The target was a FAS1 domain-containing protein from Cyanobacteriota: MAIMRSSKTKQWMVGFASVGAAALLAACGASEPTVETEAGQAPTTTEESATDPMAGGDTMAEGDTVVDVAASDEDFSILVEAIEAADLTETLSASGPVTVFAPTNEAFEALPEGTLDELLLPENQDLLRQVLTYHVLQDEVPAAEVTTGEVPTAAGTPVSIQVDDATGEVMVNEAMVVTPDIQASNGVIHAIDAVILPPGLTL

The starting binder was a nanobody (VHH) of 117 residues: EVQLVESGGGLVQPGRSLTLSCAASGFTFEIFAMGWYRQAPGKQRELVAAIIGRYTLYADSVKGRFTISRDNAKNSIYLQMNSLRPEDTALYYCAARTFDGIFKFYWGQGTQVTVSS

This is the structural model for those sequences.
């Protein structure tokens, strides 16, 4: 049972439950039927003509995840392709709360010629996963809460955040946040103008 | 149950070499990256080296001196540490990354490396 013993400080990693032995059964009372005391006459006036058309079963989500929001925006079509190639769709949809620094299509096109094609090769799937998880924070960080400093990522190495006091511009490594605070059901997306790479990785 | 067991740490003089090993077992999910991290007293844990598929990454402070390698048949990684310096003194952790519905890191207990004369 030594799997979780690396608990140094805040690893900003979620999720290794302690062995805490508090199995608490809170037995909430049964739902009580409502007692209606209608002493008046209550005419049955039901002239509501707002008939909902059949809402298909496609309304199962209470809101769109970061992947759904990215997939609905043409400007992130390359990012969505990369997420699918890395087999991260379910992980990002199930994770929360998260912050995604999402490169636009223009950001991907600014990579050196051939770099994107190489990253998308099936034999480079693990590298693509490393690059994509470097864009993910395992916390919801709205732009108003962003401060200058190093912030841990899901890739296990931090990004460097710079907030310009005079302009309010936010830099993530060398990338600028161009559209902050795109909301999703499991987090927030900040669009960035360049792909950020883990330190030590050169393409 | 995932387990990562480090070995090979110890006390060594500056300029000497040491090899760390880490054996991984108990995985029910795909491991896509493994690596070495270190934590010196009073400092944050930092990446030293990682293997991600066929690719390796090194911190700038160890590049050219340290070499990470992997033996897939034994689910093990190694860190060859050459030209050791006192600033390499730290607790060295093996780490593995998998997905099991969320992003996860698995950590070993660490092995101490002390470089002093």
């Amino acid at each position: 049972m030594a799997i979780m013993r690396s608990s140094k400080t805040k690893q900003w990693m979620v999720g290794f439950a302690s062995v805490g032995a508090a199995a608490l059964l809170a037995a909430c009372g049964a739902s009580e039927p409502t007692v209606e005391t209608e002493a008046g006459q209550a005419p049955t006036t039901t002239e509501e003509s707002a008939t909902d058309p059949m809402a298909g079963g496609d309304t199962m989500a209470e809101g769109d995840t970061v992947v759904d929001v990215a997939a609905s925006d043409e400007d992130f079509s390359i990012l969505v392709e990369a997420i699918e190639a890395a087999d991260l769709t379910e992980t990002l949809s199930a994770s929360g709360p998260v912050t995604v620094f999402a490169p636009t299509n223009e950001a991907f096109e600014a990579l050196p010629e051939g770099t994107l094609d190489e990253l998308l090769l099936p034999e480079n799937q693990d590298l693509l996963r490393q690059v994509l998880t470097y864009h993910v924070l395992q916390d919801e960080v709205p732009a108003a809460e962003v401060t200058t400093g190093e912030v841990p990522t899901a890739a296990g190495t931090p990004v460097s955040i710079q907030v310009d006091d005079a302009t309010g511009e936010v830099m993530v490594n060398e990338a600028m946040v161009v559209t902050p605070d795109i909301q999703a059901s499991n987090g927030v997306i900040h669009a960035i103008d360049a792909v950020i790479l883990p330190p030590g990785l050169t393409l | 149950e995932v387990q990562l067991v480090e070995s090979g740490g110890g006390l060594v003089q500056p300029g000497r070499s040491l090899t760390l090993s880490c054996a991984a077992s108990g995985f029910t999910f795909e491991i896509f990256a493994m690596g070495w991290y270190r934590q010196a007293p009073g400092k944050q844990r930092e990446l030293v080296a990682a293997i991600i598929g066929r690719y390796t990454l090194y911190a700038d402070s160890v590049k050219g001196r340290f070499t990470i390698s992997r033996d897939n048949a034994k689910n093990s990684i190694y860190l060859q540490m050459n030209s050791l310096r006192p600033e390499d003194t730290a607790l060295y952790y093996c780490a593995a990354r998998t997905f099991d519905g969320i992003f996860k890191f698995y950590w070993g207990q660490g092995t101490q490396v002390t470089v002093s004369s």

The site centred on a helical stretch of the target, where acidic D126 and basic R129 lay close together, accompanied by L127 and the polar Q130 and T133. Around it were a second helical patch containing L88, T91 and L92, and a segment of small residues, A154 to T157, running from loop into strand. Residues are numbered sequentially along each chain, without an antibody numbering scheme.

Every structure here was computed, and every binding outcome was inferred from those models without any measurement. Each round made one substitution in the baseline, the best design up to that point.

## Round 1: F32L

F32L, in the binder's CDR1, reduced predicted binding. The phenylalanine had rested against target R129, whereas the leucine variant could not be placed reliably on the target. An aromatic face can lie along an arginine side chain in a way that a branched aliphatic group cannot, which may explain the loss.

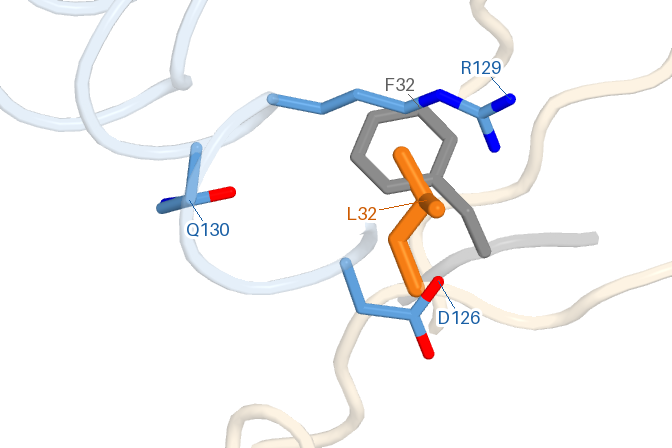
F32L near target D126, R129 and Q130, with the old side chain gray, the new one orange and target residues blue. Throughout, dashed lines are the polar contacts of just the one model drawn; some don't hold up in repeat predictions, and the text doesn't count them.

## Round 2: I52A

Predicted binding was also reduced by I52A in CDR2. Isoleucine had lain against target D126 and Q130, and with alanine no dependable binding geometry emerged. Even polar residues offer methylene groups for packing, and alanine was probably too short to reach them.

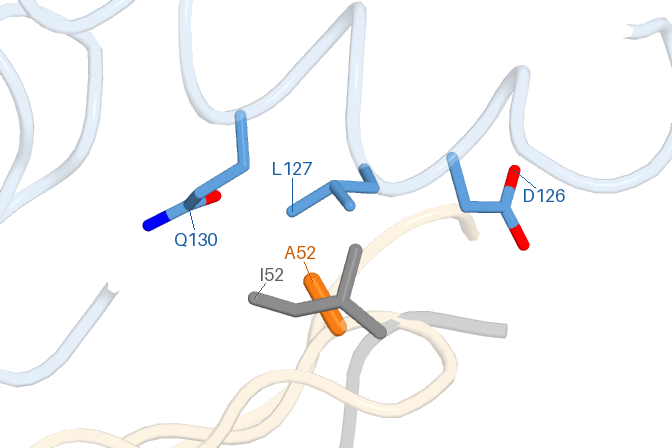
I52A with target D126, L127 and Q130.

## Round 3: R97S

The CDR3 substitution R97S reduced predicted binding. Arginine had joined two parts of the target, hydrogen bonding to helical Q130 and T133 and to the backbone of A154 while touching A155. The serine variant's placement was uncertain. Although serine can form hydrogen bonds, it presumably could not span this distance.

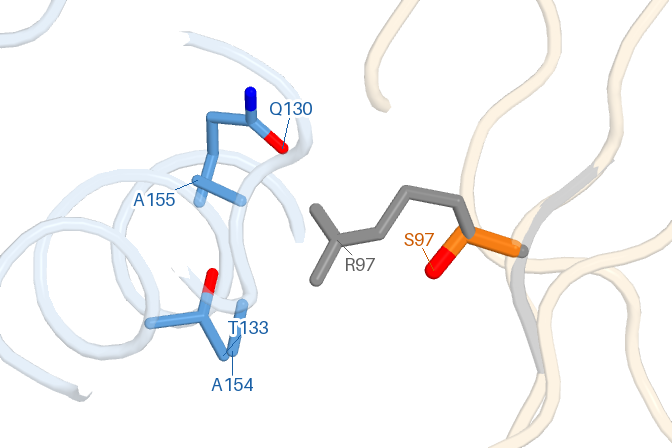
R97S laid onto the earlier design's pose, with target Q130, T133, A154 and A155.

## Round 4: F105Y

With F105Y in CDR3, predicted binding was reduced, and the starting design remained the baseline. Phenylalanine had contacted target M13 and G156. Tyrosine adds only a hydroxyl, which may have been costly to withdraw from water, but the variant gave no trustworthy complex in which to check this.

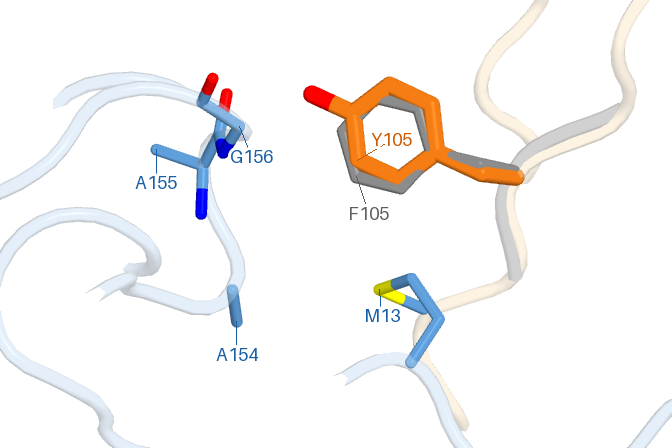
F105Y laid onto the earlier design's pose, with target M13, A154, A155 and G156.

## Round 5: E30R

E30R in CDR1 greatly improved predicted binding and was carried forward. Glutamate had formed a salt bridge with target R129, at the price of sitting near the negative charge of target D126. Arginine paired with D126 instead.

The binder also shifted. Its F32 gained contact with target D126 and its framework Y37 with target G156, while its F99 left target L88 and T91 for Q125. Turning repulsion from D126 into attraction was the likely benefit, though the new seating may have contributed.

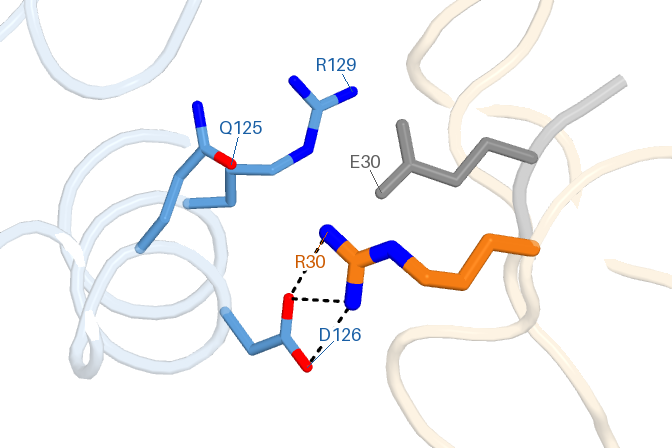
E30R with target Q125, D126 and R129.

## Round 6: Y55F

Y55F in CDR2 left predicted binding essentially unchanged and was not adopted. In this baseline tyrosine leaned on target L127, and phenylalanine kept that contact while adding target N124. Elsewhere, binder F103 exchanged target T91 for S95 and V98. The hydroxyl therefore appeared dispensable in this setting.

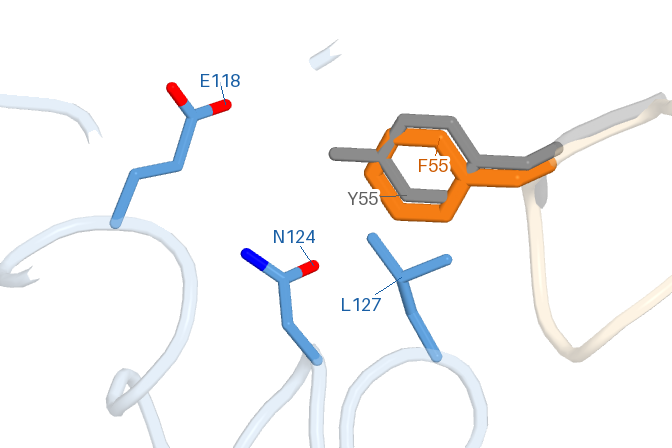
Y55F with target E118, N124 and L127.

## Round 7: F99D

Predicted binding improved with F99D in CDR3, which joined E30R in the baseline. Phenylalanine had packed against target Q125 and R129, with a hydrogen bond from its backbone to R129. Aspartate only grazed R129, while binder L57 gained contact with target G200.

These sparser local contacts did not explain the improvement. A carboxylate near the target's arginine may have been electrostatically favorable, but no salt bridge was seen at this stage.

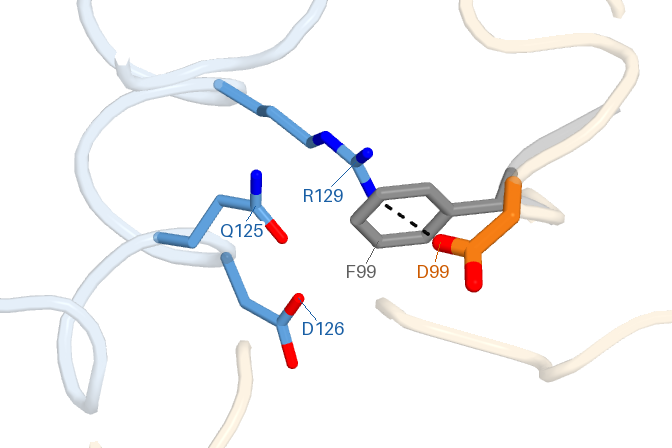
F99D with target Q125, D126 and R129.

## Round 8: I52T

I52T greatly reduced predicted binding. The CDR2 isoleucine had still been seated on target D126 and Q130, and the threonine variant had no convincing docked arrangement. Threonine shares isoleucine's branching but is shorter and more polar. Together with the alanine result, this suggested a need for nonpolar bulk against the helix.

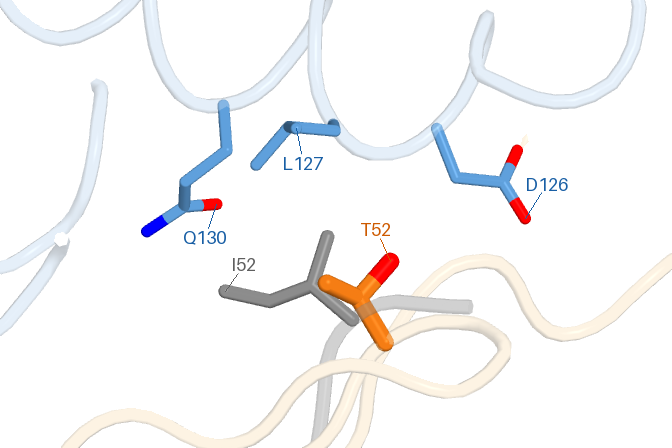
I52T laid onto the earlier design's pose, with target D126, L127 and Q130.

## Round 9: F32H

F32H in CDR1 reduced predicted binding. Phenylalanine had covered both D126 and R129 of the target, but histidine retained only D126. Binder R97 also lost contact with target A155, and a new salt bridge between binder R54 and target E118 evidently did not compensate. As with leucine, the replacement seemed a poorer partner for R129 than the phenyl ring.

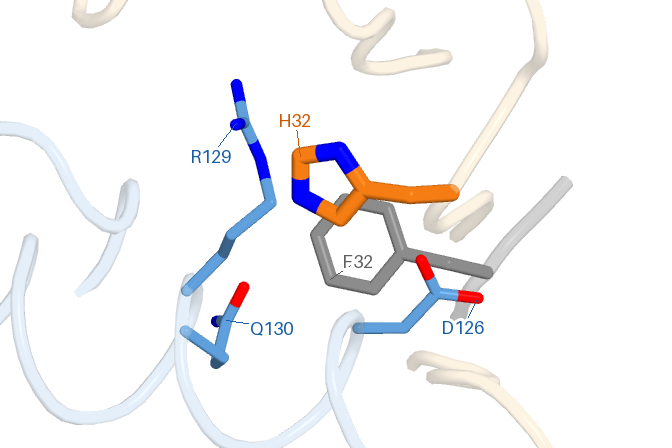
F32H with target D126, R129 and Q130.

## Round 10: R97N

A large reduction in predicted binding followed R97N. Asparagine kept the hydrogen bond to target Q130 but lost arginine's links to T133, A154 and A155, probably for lack of reach.

The binder moved, bringing its F32 onto target Q130 and its I52 onto target L127, and its Y37 switched hydrogen bonding from the backbone of target G156 to T157. Binder L57 and F103 parted from target G200 and Q138, respectively.

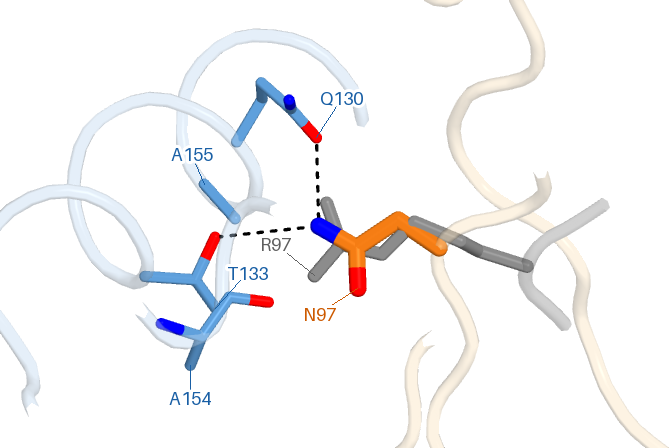
R97N with target Q130, T133, A154 and A155.

## Round 11: F105Y

F105Y, now made alongside E30R and F99D, again reduced predicted binding. Tyrosine preserved phenylalanine's packing against target A155 and G156 and added hydrogen bonds to their backbone. However, binder Y37 no longer packed against G156, nor binder R97 against A155. The new bonds may not have repaid the cost of desolvating the hydroxyl and disturbing its neighbors.

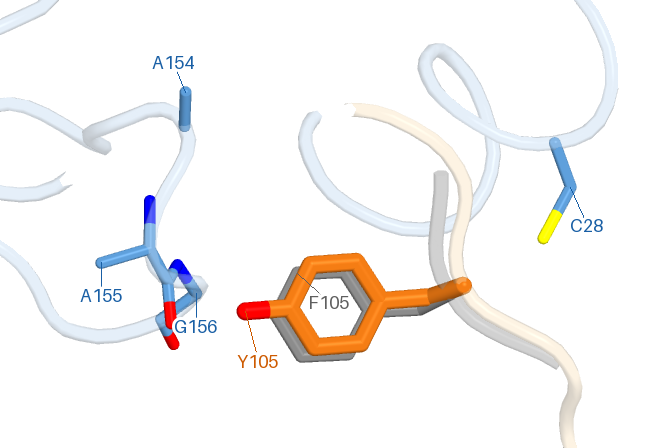
F105Y with the old binder laid onto the new pose, showing target C28, A154, A155 and G156.

## Round 12: F105W

Predicted binding was likewise reduced by F105W. Tryptophan lay on target A155 and G156, as phenylalanine had, and made a hydrogen bond to the backbone of target A154. Binder R97 once more lost its contact with A155. Both larger rings had thus added polar bonds without a net benefit, suggesting that a plain phenyl ring better suited this surface of small residues.

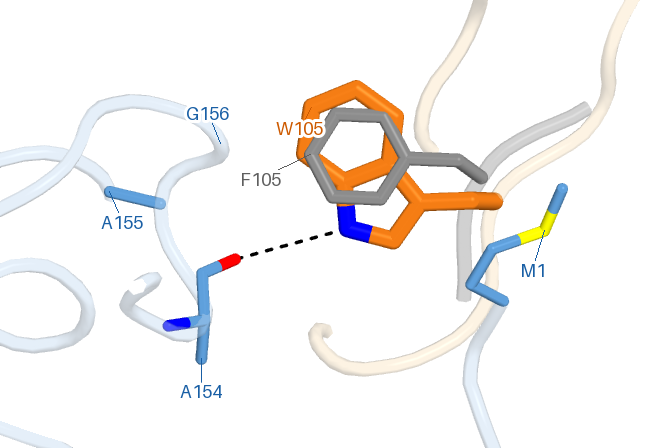
F105W with target M1, A154, A155 and G156.

## Round 13: R97I

R97I sharply reduced predicted binding, and the complex could not be modelled with confidence. Isoleucine has no side-chain donors to replace arginine's hydrogen bonds to target Q130, T133 and the A154 backbone. Hydrophobic bulk was apparently a poor match for this polar part of the site.

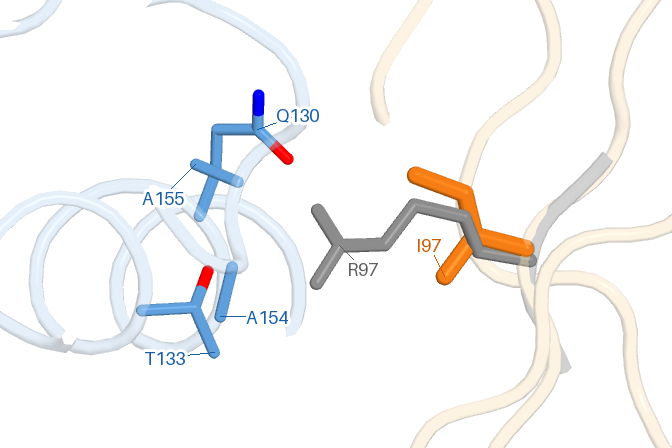
R97I laid onto the earlier design's pose, with target Q130, T133, A154 and A155.

## Round 14: R97Y

With R97Y, predicted binding was again greatly reduced, and no reliable pose was found. Tyrosine is long and has a polar tip. Its rigid ring and lone hydroxyl, however, probably could not reproduce the way arginine's flexible chain and broad guanidinium group linked target Q130 and T133 to A154.

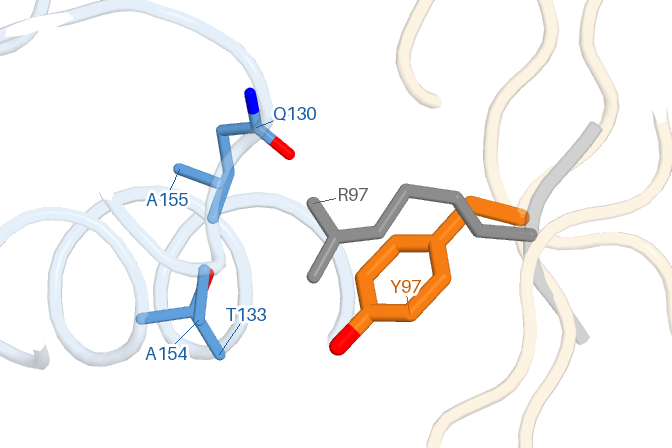
R97Y laid onto the earlier design's pose, with target Q130, T133, A154 and A155.

## Round 15: G101D

G101D in CDR3 improved predicted binding and entered the baseline. Glycine had made no persistent contact, and aspartate merely brushed target T91. The pose shifted, and binder R97 lost its packing against target A155, so that contact was not essential in itself.

The contacts offered no clear cause for the gain. Replacing glycine restricts backbone freedom, and it may have steadied the loop.

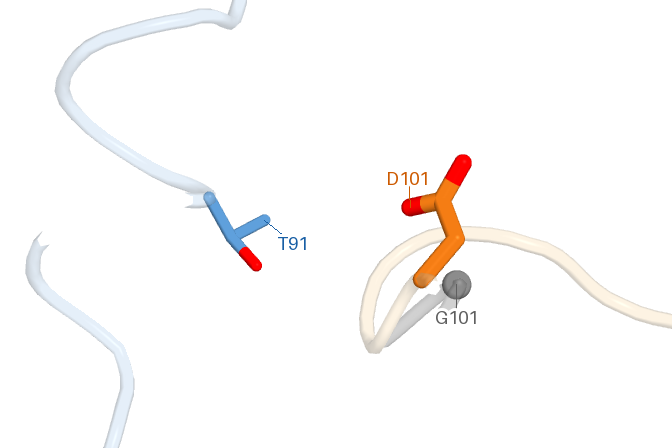
G101D with the old binder laid onto the new pose, showing target T91.

## Round 16: R97K

R97K reduced predicted binding. In a shifted pose, lysine retained the hydrogen bond to the backbone of target A154 but not those to target Q130 and T133. Positive charge and length therefore seemed insufficient without the guanidinium group, whose donors are spread across a plane and can serve separated partners.

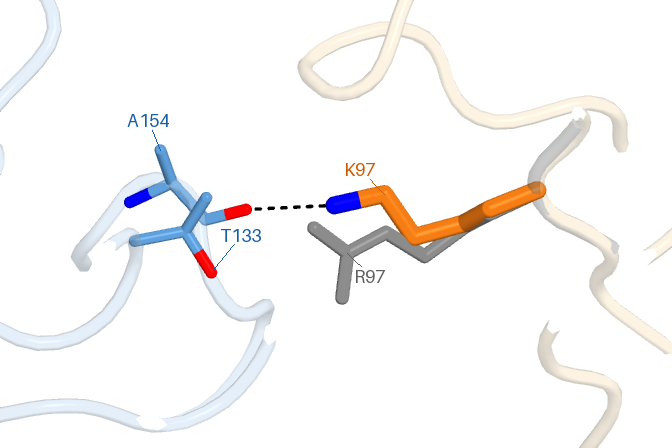
R97K with the old binder laid onto the new pose, showing target T133 and A154.

## Round 17: R54F

Predicted binding was about the same after R54F in CDR2, and the baseline kept arginine. The hydrogen bond to target N124 gave way to a glancing contact with target E123 as the binder repositioned. That bond apparently contributed little, as is common where water competes for polar groups.

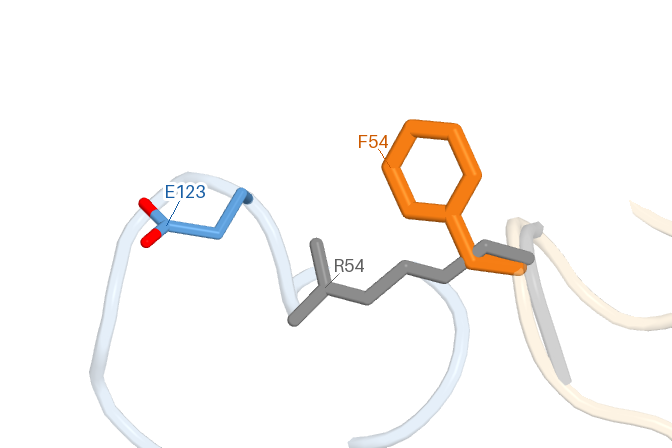
R54F with the old binder laid onto the new pose, showing target E123.

## Round 18: R54T

R54T also left predicted binding effectively unchanged and was not retained. The pose shifted, the bond to target N124 disappeared, and threonine found no lasting partner. Similar outcomes for charged, aromatic and small polar side chains suggested that this position was peripheral to recognition.

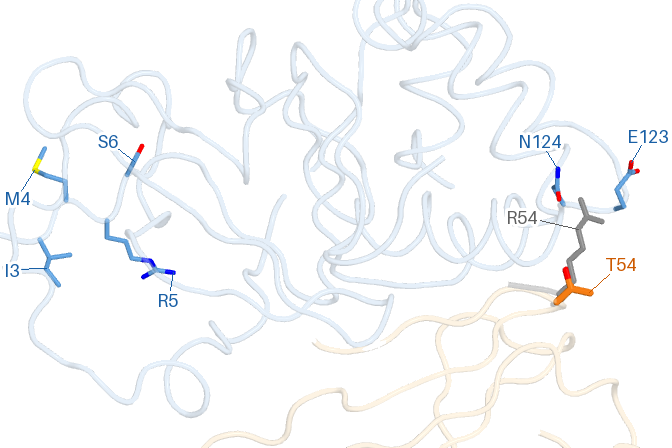
R54T with target E123, N124 and the stretch from I3 to S6.

## The resulting design

The best design carried E30R, F99D and G101D: EVQLVESGGGLVQPGRSLTLSCAASGFTFRIFAMGWYRQAPGKQRELVAAIIGRYTLYADSVKGRFTISRDNAKNSIYLQMNSLRPEDTALYYCAARTDDDIFKFYWGQGTQVTVSS

Its predicted binding was greatly improved over the start, and its interface was modelled with confidence. Binder R30 formed a salt bridge with target D126, and binder D99 now formed one with target R129, although each also lay near the like-charged member of that target pair. Binder I102 rested on target L88 and R129, while binder F103 nestled among target T91, L92, S95, T133, V136, Q138 and A154.

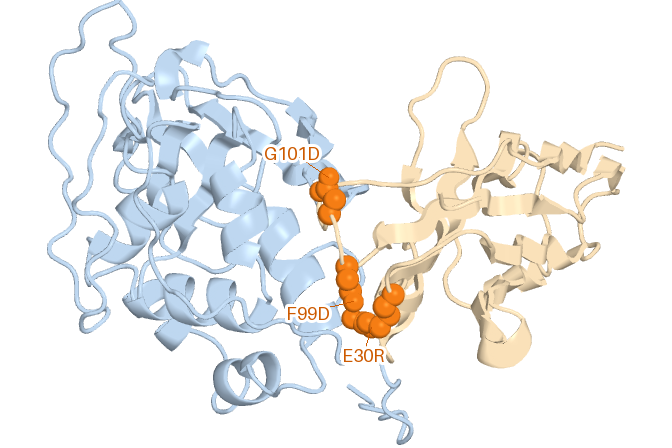
The whole final complex, with the target pale blue, the binder pale orange and the side chains changed by E30R, F99D and G101D as orange spheres.

## What the predictions favored

The predictions favored a binder that matched the target's D126 and R129 with both charge and packing. That meant arginine at binder position 30 and aspartate at 99, with phenylalanine at 32 across the charged pair and isoleucine at 52 against target D126 and Q130. Arginine at binder position 97 tied the helix to the target's A154 backbone, and no replacement tried could stand in for it. Phenylalanine was preferred at 105, and aspartate over glycine at 101. Binder F103 made broad contact but was never varied.

Binder position 54 was tolerant, and 55 could do without its hydroxyl. The changes to avoid, according to the predictions, were glutamate at 30, leucine or histidine at 32, smaller or more polar side chains at 52, loss of the guanidinium at 97, and larger rings at 105, even when they added hydrogen bonds.